The target was 2-C-methyl-D-erythritol 2,4-cyclodiphosphate synthase from Haemophilus ducreyi, an enzyme of isoprenoid precursor synthesis.

Target sequence: MIRIGHGFDVHAFGEKRPLIIGGVTIPYHTGFIAHSDGDVALHALTDALLGAAALGDIGKLFPDTDQQYKNIDSRKLLIEAYRQVQTKGYQISNIDITIIAQAPKMRPHIDNMRQLIANDLNCDIDQINIKATTTEKLGFTGRGEGIACEAVALLSKKTV

The binder was a helical minibinder of 63 residues.

Starting design: DEAEELFRRYFELFEEAERNDDEEALFRALDILFEIDDDDEYYEEYERLYRELQREYFRMLNQ

Modelled complex:
Amino acid sequence: MIRIGHGFDVHAFGEKRPLIIGGVTIPYHTGFIAHSDGDVALHALTDALLGAAALGDIGKLFPDTDQQYKNIDSRKLLIEAYRQVQTKGYQISNIDITIIAQAPKMRPHIDNMRQLIANDLNCDIDQINIKATTTEKLGFTGRGEGIACEAVALLSKKTV
Amino acid sequence: DEAEELFRRYFELFEEAERNDDEEALFRALDILFEIDDDDEYYEEYERLYRELQREYFRMLNQ
Repeated sequence: MIRIGHGFDVHAFGEKRPLIIGGVTIPYHTGFIAHSDGDVALHALTDALLGAAALGDIGKLFPDTDQQYKNIDSRKLLIEAYRQVQTKGYQISNIDITIIAQAPKMRPHIDNMRQLIANDLNCDIDQINIKATTTEKLGFTGRGEGIACEAVALLSKKTV
Repeated sequence: DEAEELFRRYFELFEEAERNDDEEALFRALDILFEIDDDDEYYEEYERLYRELQREYFRMLNQ
């Protein structure tokens, strides 16, 4: 049995904090406005995994009103979400992530993001693809107001 | 040419940032580096400069 999930997330720039995407701290003059660390790529991926397992979304599992998740590292949310996916009897087949940003450039950080995610999910780096694109200076991403991210996850049944 | 001028402006800003612990100068240098075309012609130089800037950013972040 094969299951597919999709996640989409957007964060606006605006807080004086490190910019963290895919678990990697990226030099930039601003970070995201967010309750967590604002990792738009891990949030999209978390939603994709939950969606594929019919577990809802990141907000259902980790409500902003729950103090235990305030300022939490998004990698911890990802790991817990995947643990619940595995409890339902699924494992990762592969993941594809698209980061939509005018700036900063993602290319120097992509391989580190892939390695961190593969480590967190205990899977092979070859199962994790990440790519980036601009919107050609169009719209809110093109104006540098924030970053959007899409993730797709394919799950399969765990073998016994 | 435009690439040489961008590299010259980058080095001026990066040296200013490093000398004065000037975070704003570092981010201005980063903006210049982003304007440099990172295709095959300039990729090696871009990568080297970016890693150097990244090291300086983390130095400032950790002080």

The site lay in target loops, covering P18, T25 to H29, A103 to K105 and R107 to H109. Every structure and outcome here came from computation, and no affinity was measured.

Initially, the binder's helix 2 laid F27 on target Y28 and H29, L30 on P27 and F34 on K105, while binder E23 and D38 formed salt bridges with target K16 and K105. Helix 3 placed Y43 on target R107, Y50 on P108 and H109, Q54 and Y57 on P27, F58 on T25 and L61 on P18. Each design below made replacements in the incumbent, the best binder up to that point, and was compared with it.

Relative to the starting design, E23I+L30F+F58L was predicted to bind far worse. No reliable pose emerged. The replacements removed the acid that paired with target K16, enlarged the helix 2 residue on target P27 and shrank the helix 3 residue on target T25. Any of these could have been responsible.

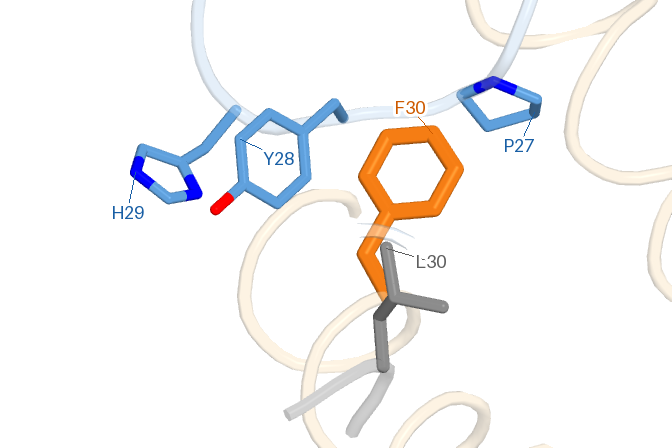
L30F is shown with target P27, Y28 and H29, with the old side chain gray, the new one orange and target residues blue, as in all the close-ups. The close-ups each come from a single predicted structure, whose polar contacts are dashed; a bond that most other predictions lack is treated as absent in the text.

F34N, in helix 2, was classed as affinity-enhancing in the prediction and became the incumbent. The phenylalanine had rested on target K105, whereas the asparagine only grazed P104 and K105, and binder Y46 gained a contact with target P108. A smaller, polar residue may have let the binder settle better against this loop.

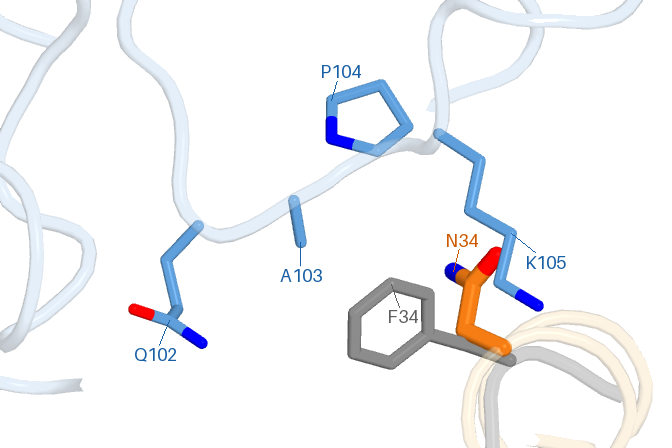
F34N is shown with target Q102, A103, P104 and K105.

Predicted binding went down with I36V, in the loop after helix 2, and it was set aside. The backbone of I36 had hydrogen-bonded to target K105, which the valine merely brushed. Since a side-chain replacement leaves the backbone groups intact, a small shift of the loop was the likely cause.

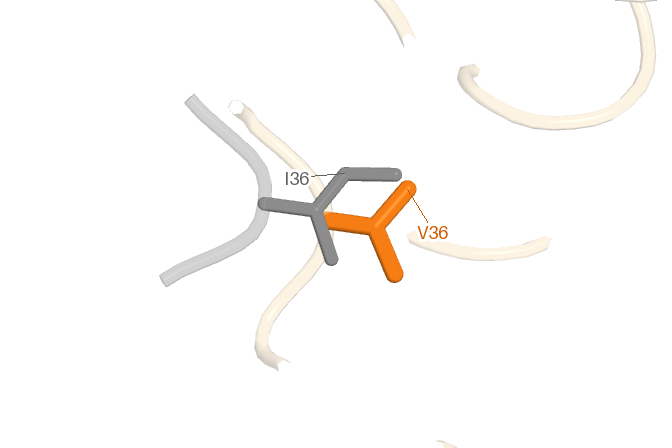
I36V is shown, with no target residue near enough to draw.

The next design, Y46F+M60F in helix 3, enhanced modelled binding and took over as incumbent. Y46 had lain against target P108, and F46 reached both P108 and K105. Binder N34 now sat on target P104 and hydrogen-bonded to the K105 backbone. Position 60 made no steady contact before or after. A ring without its hydroxyl plausibly suited the proline and the lysine's hydrocarbon stem, but neither replacement was tested alone.

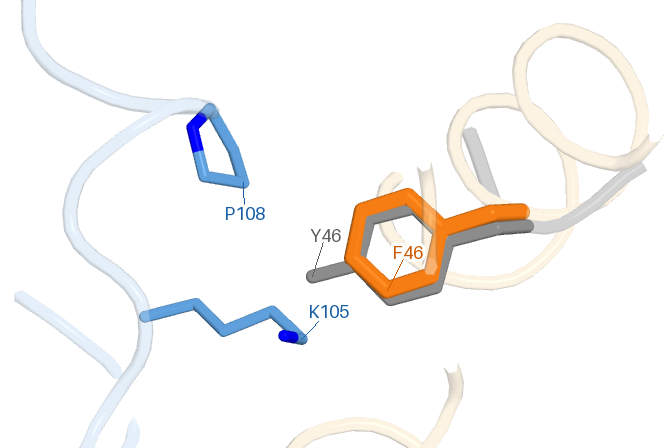
Y46F is shown with target K105 and P108.

With E5R+I36V+Q54E in place, predicted binding was stronger than the incumbent's, and all three were carried forward. Position 5, in helix 1, stayed clear of the target. V36 this time kept the backbone hydrogen bond to target K105, and E54 lay on target P27 as the glutamine had. An acid may have suited a site bearing lysine and arginine, though the contacts did not explain the gain. I36V had lost on its own, so either its effect depended on context or its companions outweighed it.

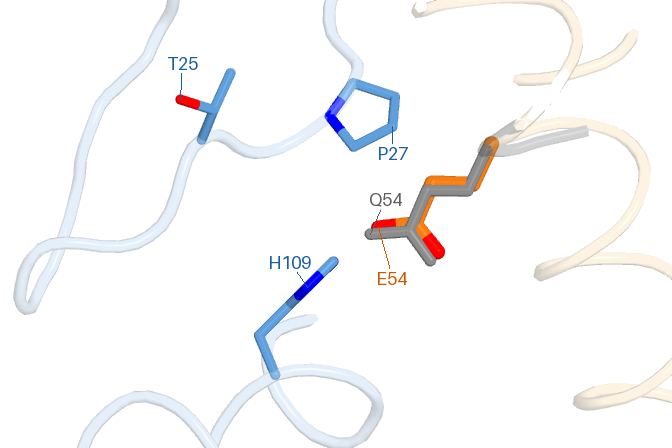
Q54E is shown with target T25, P27 and H109.

Against this incumbent, E35R+V36L+F58E was expected to bind worse. Position 35, at the end of helix 2, had no steady contact in either form, and L36 retained the backbone bond to target K105. E58, however, gave up the phenylalanine's contact with target T25, and binder L61 came off target P18. The end of helix 3 had apparently loosened, although F58E was not tested separately.

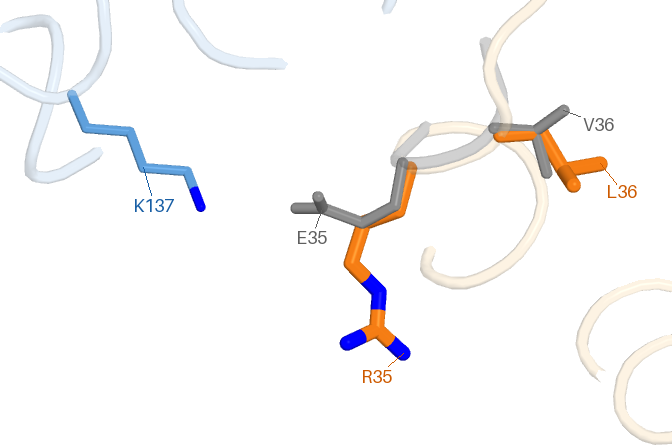
V36L and E35R are shown with target K137.

V36I+Y50D was computed to reduce affinity sharply. The backbone bond from position 36 to target K105 survived. In helix 3, Y50 had covered target P108 and H109 and hydrogen-bonded to the histidine, but the short aspartate touched only P108. Binder R51 lost its hold on target P108, and binder D40 its salt bridge with target R107. New hydrogen bonds from binder D31 to target H29 and from the N34 backbone to K105 did not compensate. Loss of the tyrosine seemed the likelier cause, since isoleucine at 36 had served in earlier incumbents.

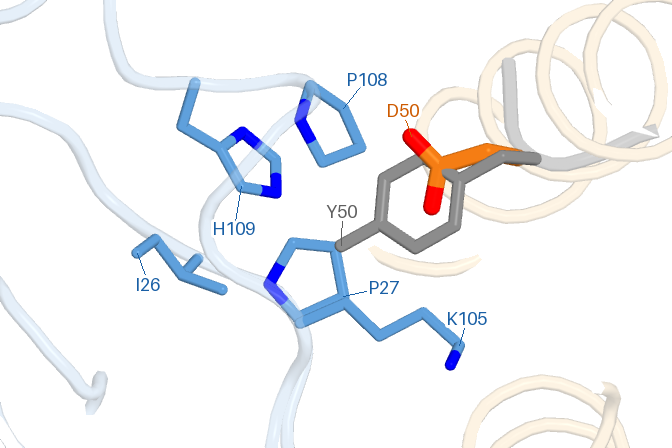
Y50D is shown with target I26, P27, K105, P108 and H109.

Predicted binding fell steeply with Y57D, in helix 3, and the complex could no longer be modelled with confidence. The tyrosine had lain on target P27. Aromatic rings stack well against proline, and a short, charged side chain presumably could not replace that surface.

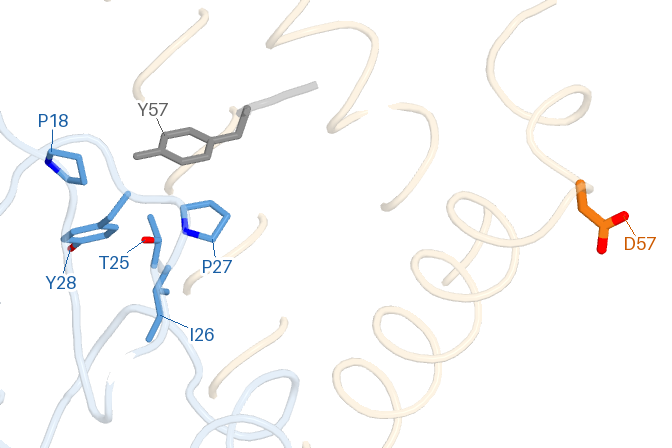
Y57D, laid onto the earlier design's pose, is shown with target P18, T25, I26, P27 and Y28.

N34F, which restored the original helix 2 residue, greatly diminished modelled binding. The ring touched target P104 and K105, and its own backbone bonded to K105, but the asparagine's bond to the target backbone was gone. Also lost were binder L30 on target Y28, D38 on K105 and the salt bridge from D40 to R107. Tested in both directions, this position favored asparagine, probably because the bulkier ring pushed neighboring contacts out of register.

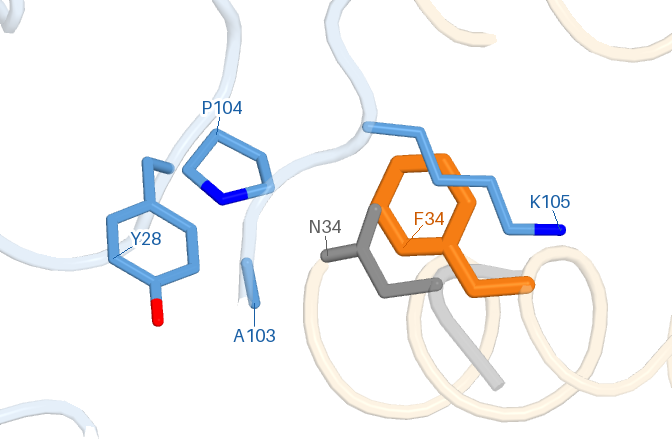
N34F is shown with target Y28, A103, P104 and K105.

With E54K+F58Q in helix 3, predicted binding was far weaker than the incumbent's. K54 stayed on target P27 and reached H109, and binder L53 also gained P27. But Q58 left target T25, binder L61 left P18, and binder R51 lost its packing and hydrogen bond at P108. The losses at T25 and P18 echoed the design containing F58E. Reversing the charge at 54 may have added to the damage.

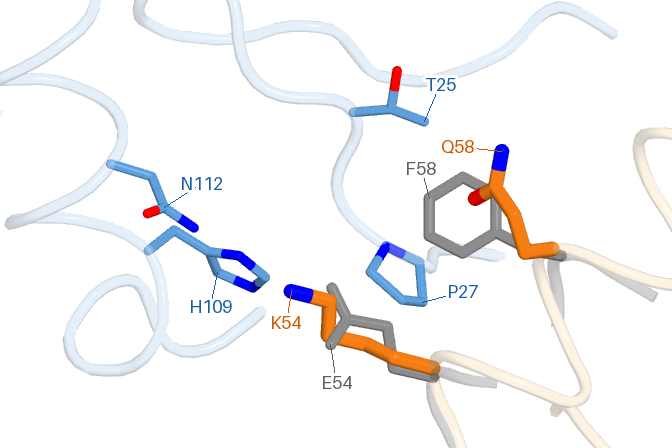
E54K and F58Q are shown with target T25, P27, H109 and N112.

Relative to the incumbent, L33A+R51Y+L53F was expected to bind far worse. It yielded no dependable pose. L33 in helix 2 and L53 in helix 3 had only skimmed target K105 and P27, respectively, while R51 had rested on P108 and hydrogen-bonded to its backbone. Losing the arginine could have mattered, as could disturbing the binder's own packing at either leucine.

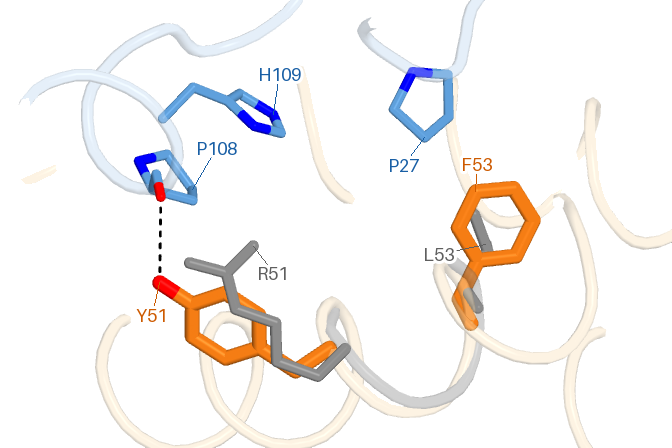
R51Y and L53F are shown with target P27, P108 and H109.

F11R, in helix 1, came out as affinity-enhancing in the prediction and became the incumbent. Neither residue touched the target steadily, so the contacts offered no explanation. An indirect effect on this very acidic binder's fold or charge was possible.

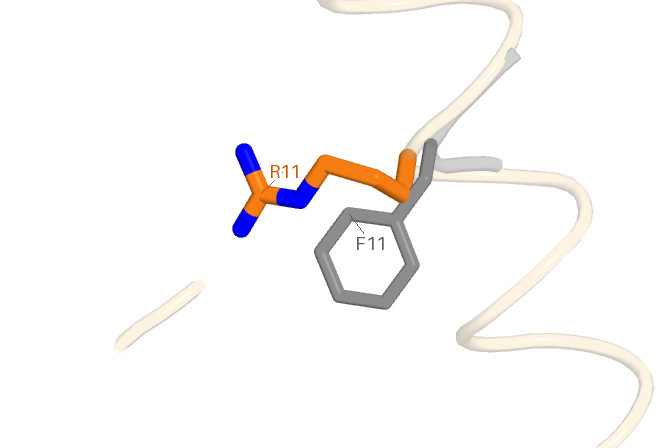
F11R is shown, with no target residue close enough to draw.

Predicted binding stayed put with E16R, also in helix 1, and it was not kept. Both side chains lay away from the interface. Adding positive charge to this helix was evidently no general route to improvement.

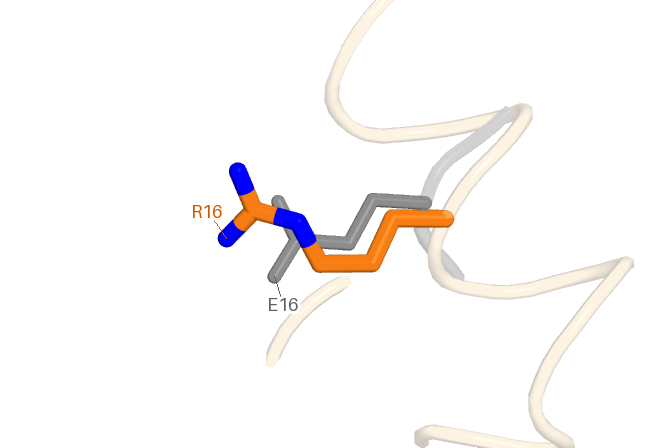
E16R is shown, with no target residue within drawing range.

E56V, in helix 3, left modelled binding essentially unaffected, and the incumbent stood. Although it adjoined binder Y57, position 56 made no steady target contact as either residue, which probably explained its tolerance.

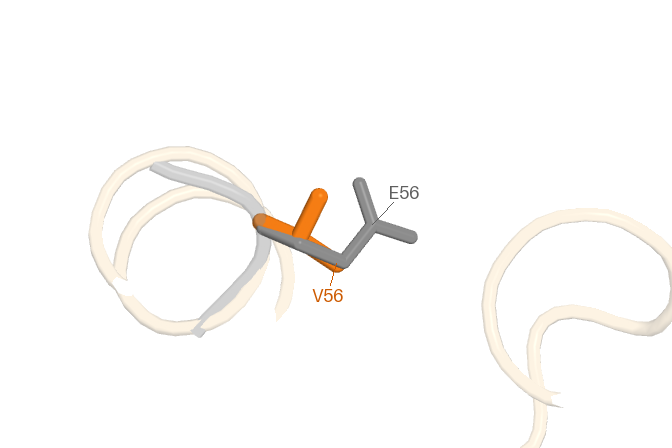
E56V is shown, with no target residue near enough to include.

With E15A+N20E+I32A in place, predicted binding was far weaker. Positions 15 and 20, in helix 1, and 32, in helix 2, had no steady target contact before or after. The loss therefore seemed to arise within the binder.

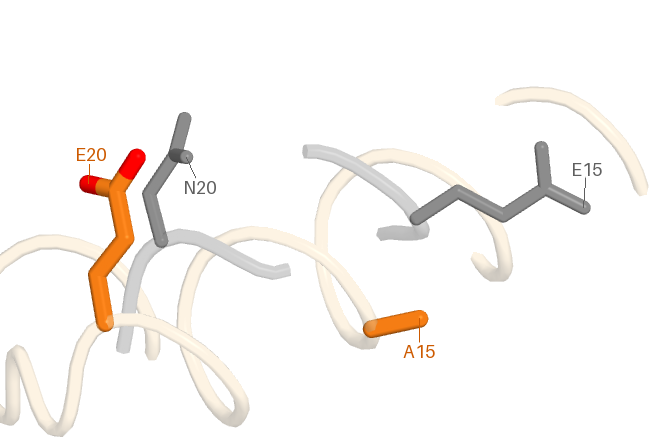
E15A and N20E are shown, with no target residue close enough to draw.

Compared with the same incumbent, N20E+I32A+E52M was also predicted to bind far worse. No credible pose was found, although E52, in helix 3, had been as free of steady target contacts as the other two. Suspicion fell on the shared replacements, N20E and I32A.

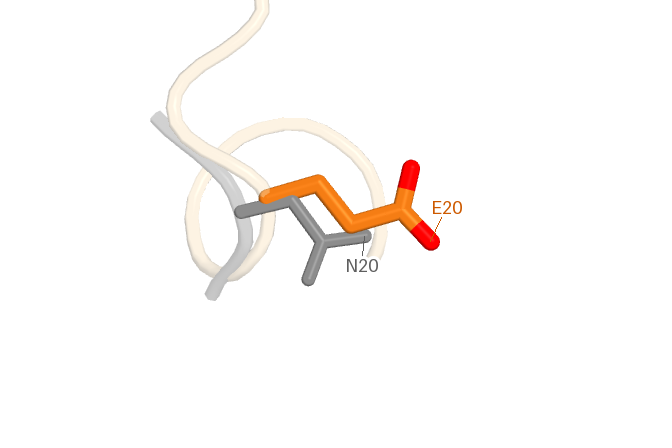
N20E is shown laid onto the earlier design's pose, with no target residue near enough to draw.

I32A alone was computed to reduce affinity sharply. It too left no reliable pose, and it was sufficient to account for the two preceding losses, without clearing the other replacements. Since I32 made no steady target contact, its branched hydrophobic side chain probably supported the helical bundle in a way alanine could not.

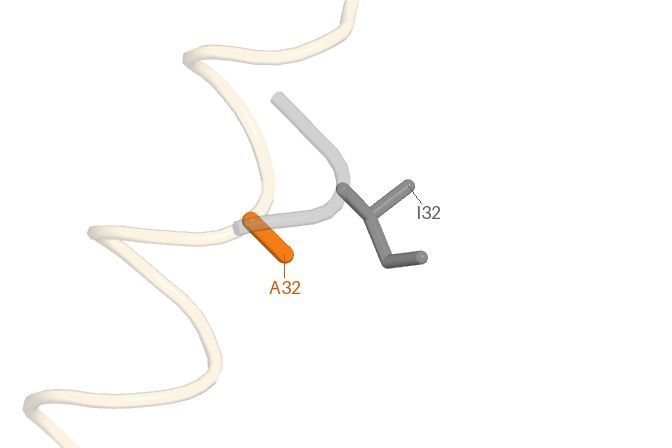
I32A is shown, with no target residue within drawing range.

Predicted binding dropped steeply with E54L, in helix 3, and no trustworthy pose remained. Glutamine and glutamate had both rested on target P27 from this position. Leucine might seem a natural partner for proline, but the result suggested a need for an unbranched stem with a polar tip.

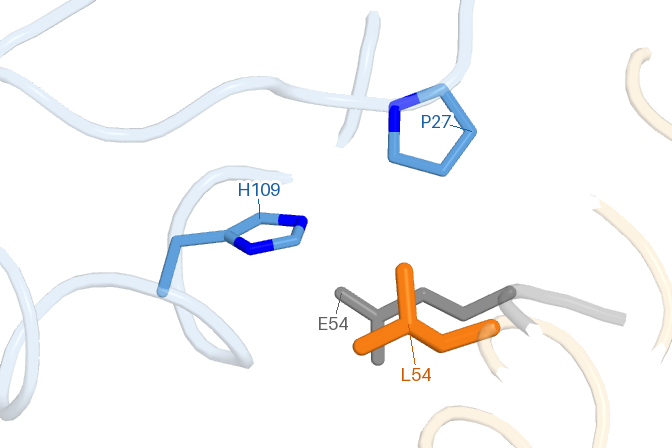
E54L, laid onto the earlier design's pose, is shown with target P27 and H109.

The best design overall was the incumbent established by F11R, carrying E5R+F11R+F34N+I36V+Y46F+Q54E+M60F. It was predicted to bind far better than the start, with a confidently modelled interface.

Final design: DEAERLFRRYRELFEEAERNDDEEALFRALDILNEVDDDDEYYEEFERLYRELEREYFRFLNQ

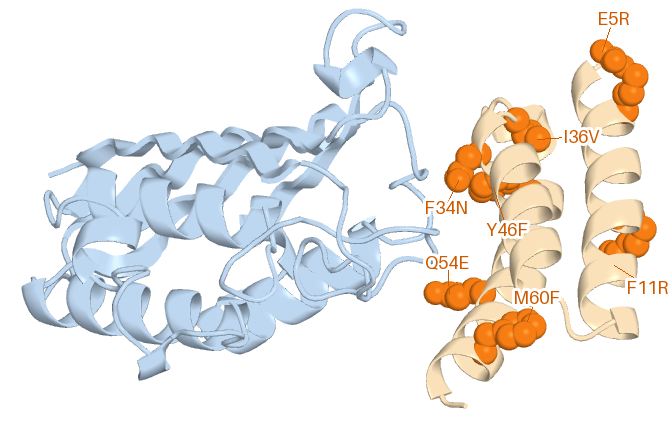
The whole final complex is shown, with the target pale blue, the binder pale orange and the side chains that differ from the start as orange spheres.

The predictions favored a binder that covered this target's loop prolines with rings and hydrophobic side chains and met the nearby backbone with polar groups. Around target P27, that meant an aromatic Y57 and a polar E54, with L30 alongside and F27 on target Y28 and H29. Binder F58 and L61 extended the patch to target T25 and P18. Around target P108, it meant F46, a tyrosine at 50 that could also bond to H109, and R51 reaching the backbone. Along target P104 to R107, it meant a small, polar N34, backbone hydrogen bonds from V36 and D38, Y43 against R107 and an acidic D40 to pair with it. F27, D38, D40, Y43 and L61 were never replaced, so their case rested on modelled contacts alone.

The clearest things to avoid, each predicted to be costly on its own, were phenylalanine at 34, leucine at 54, aspartate at 57 and alanine at 32, the last despite lying off the interface. Every design that replaced Y50, R51 or F58 also fared worse in the predictions, though always with other replacements present.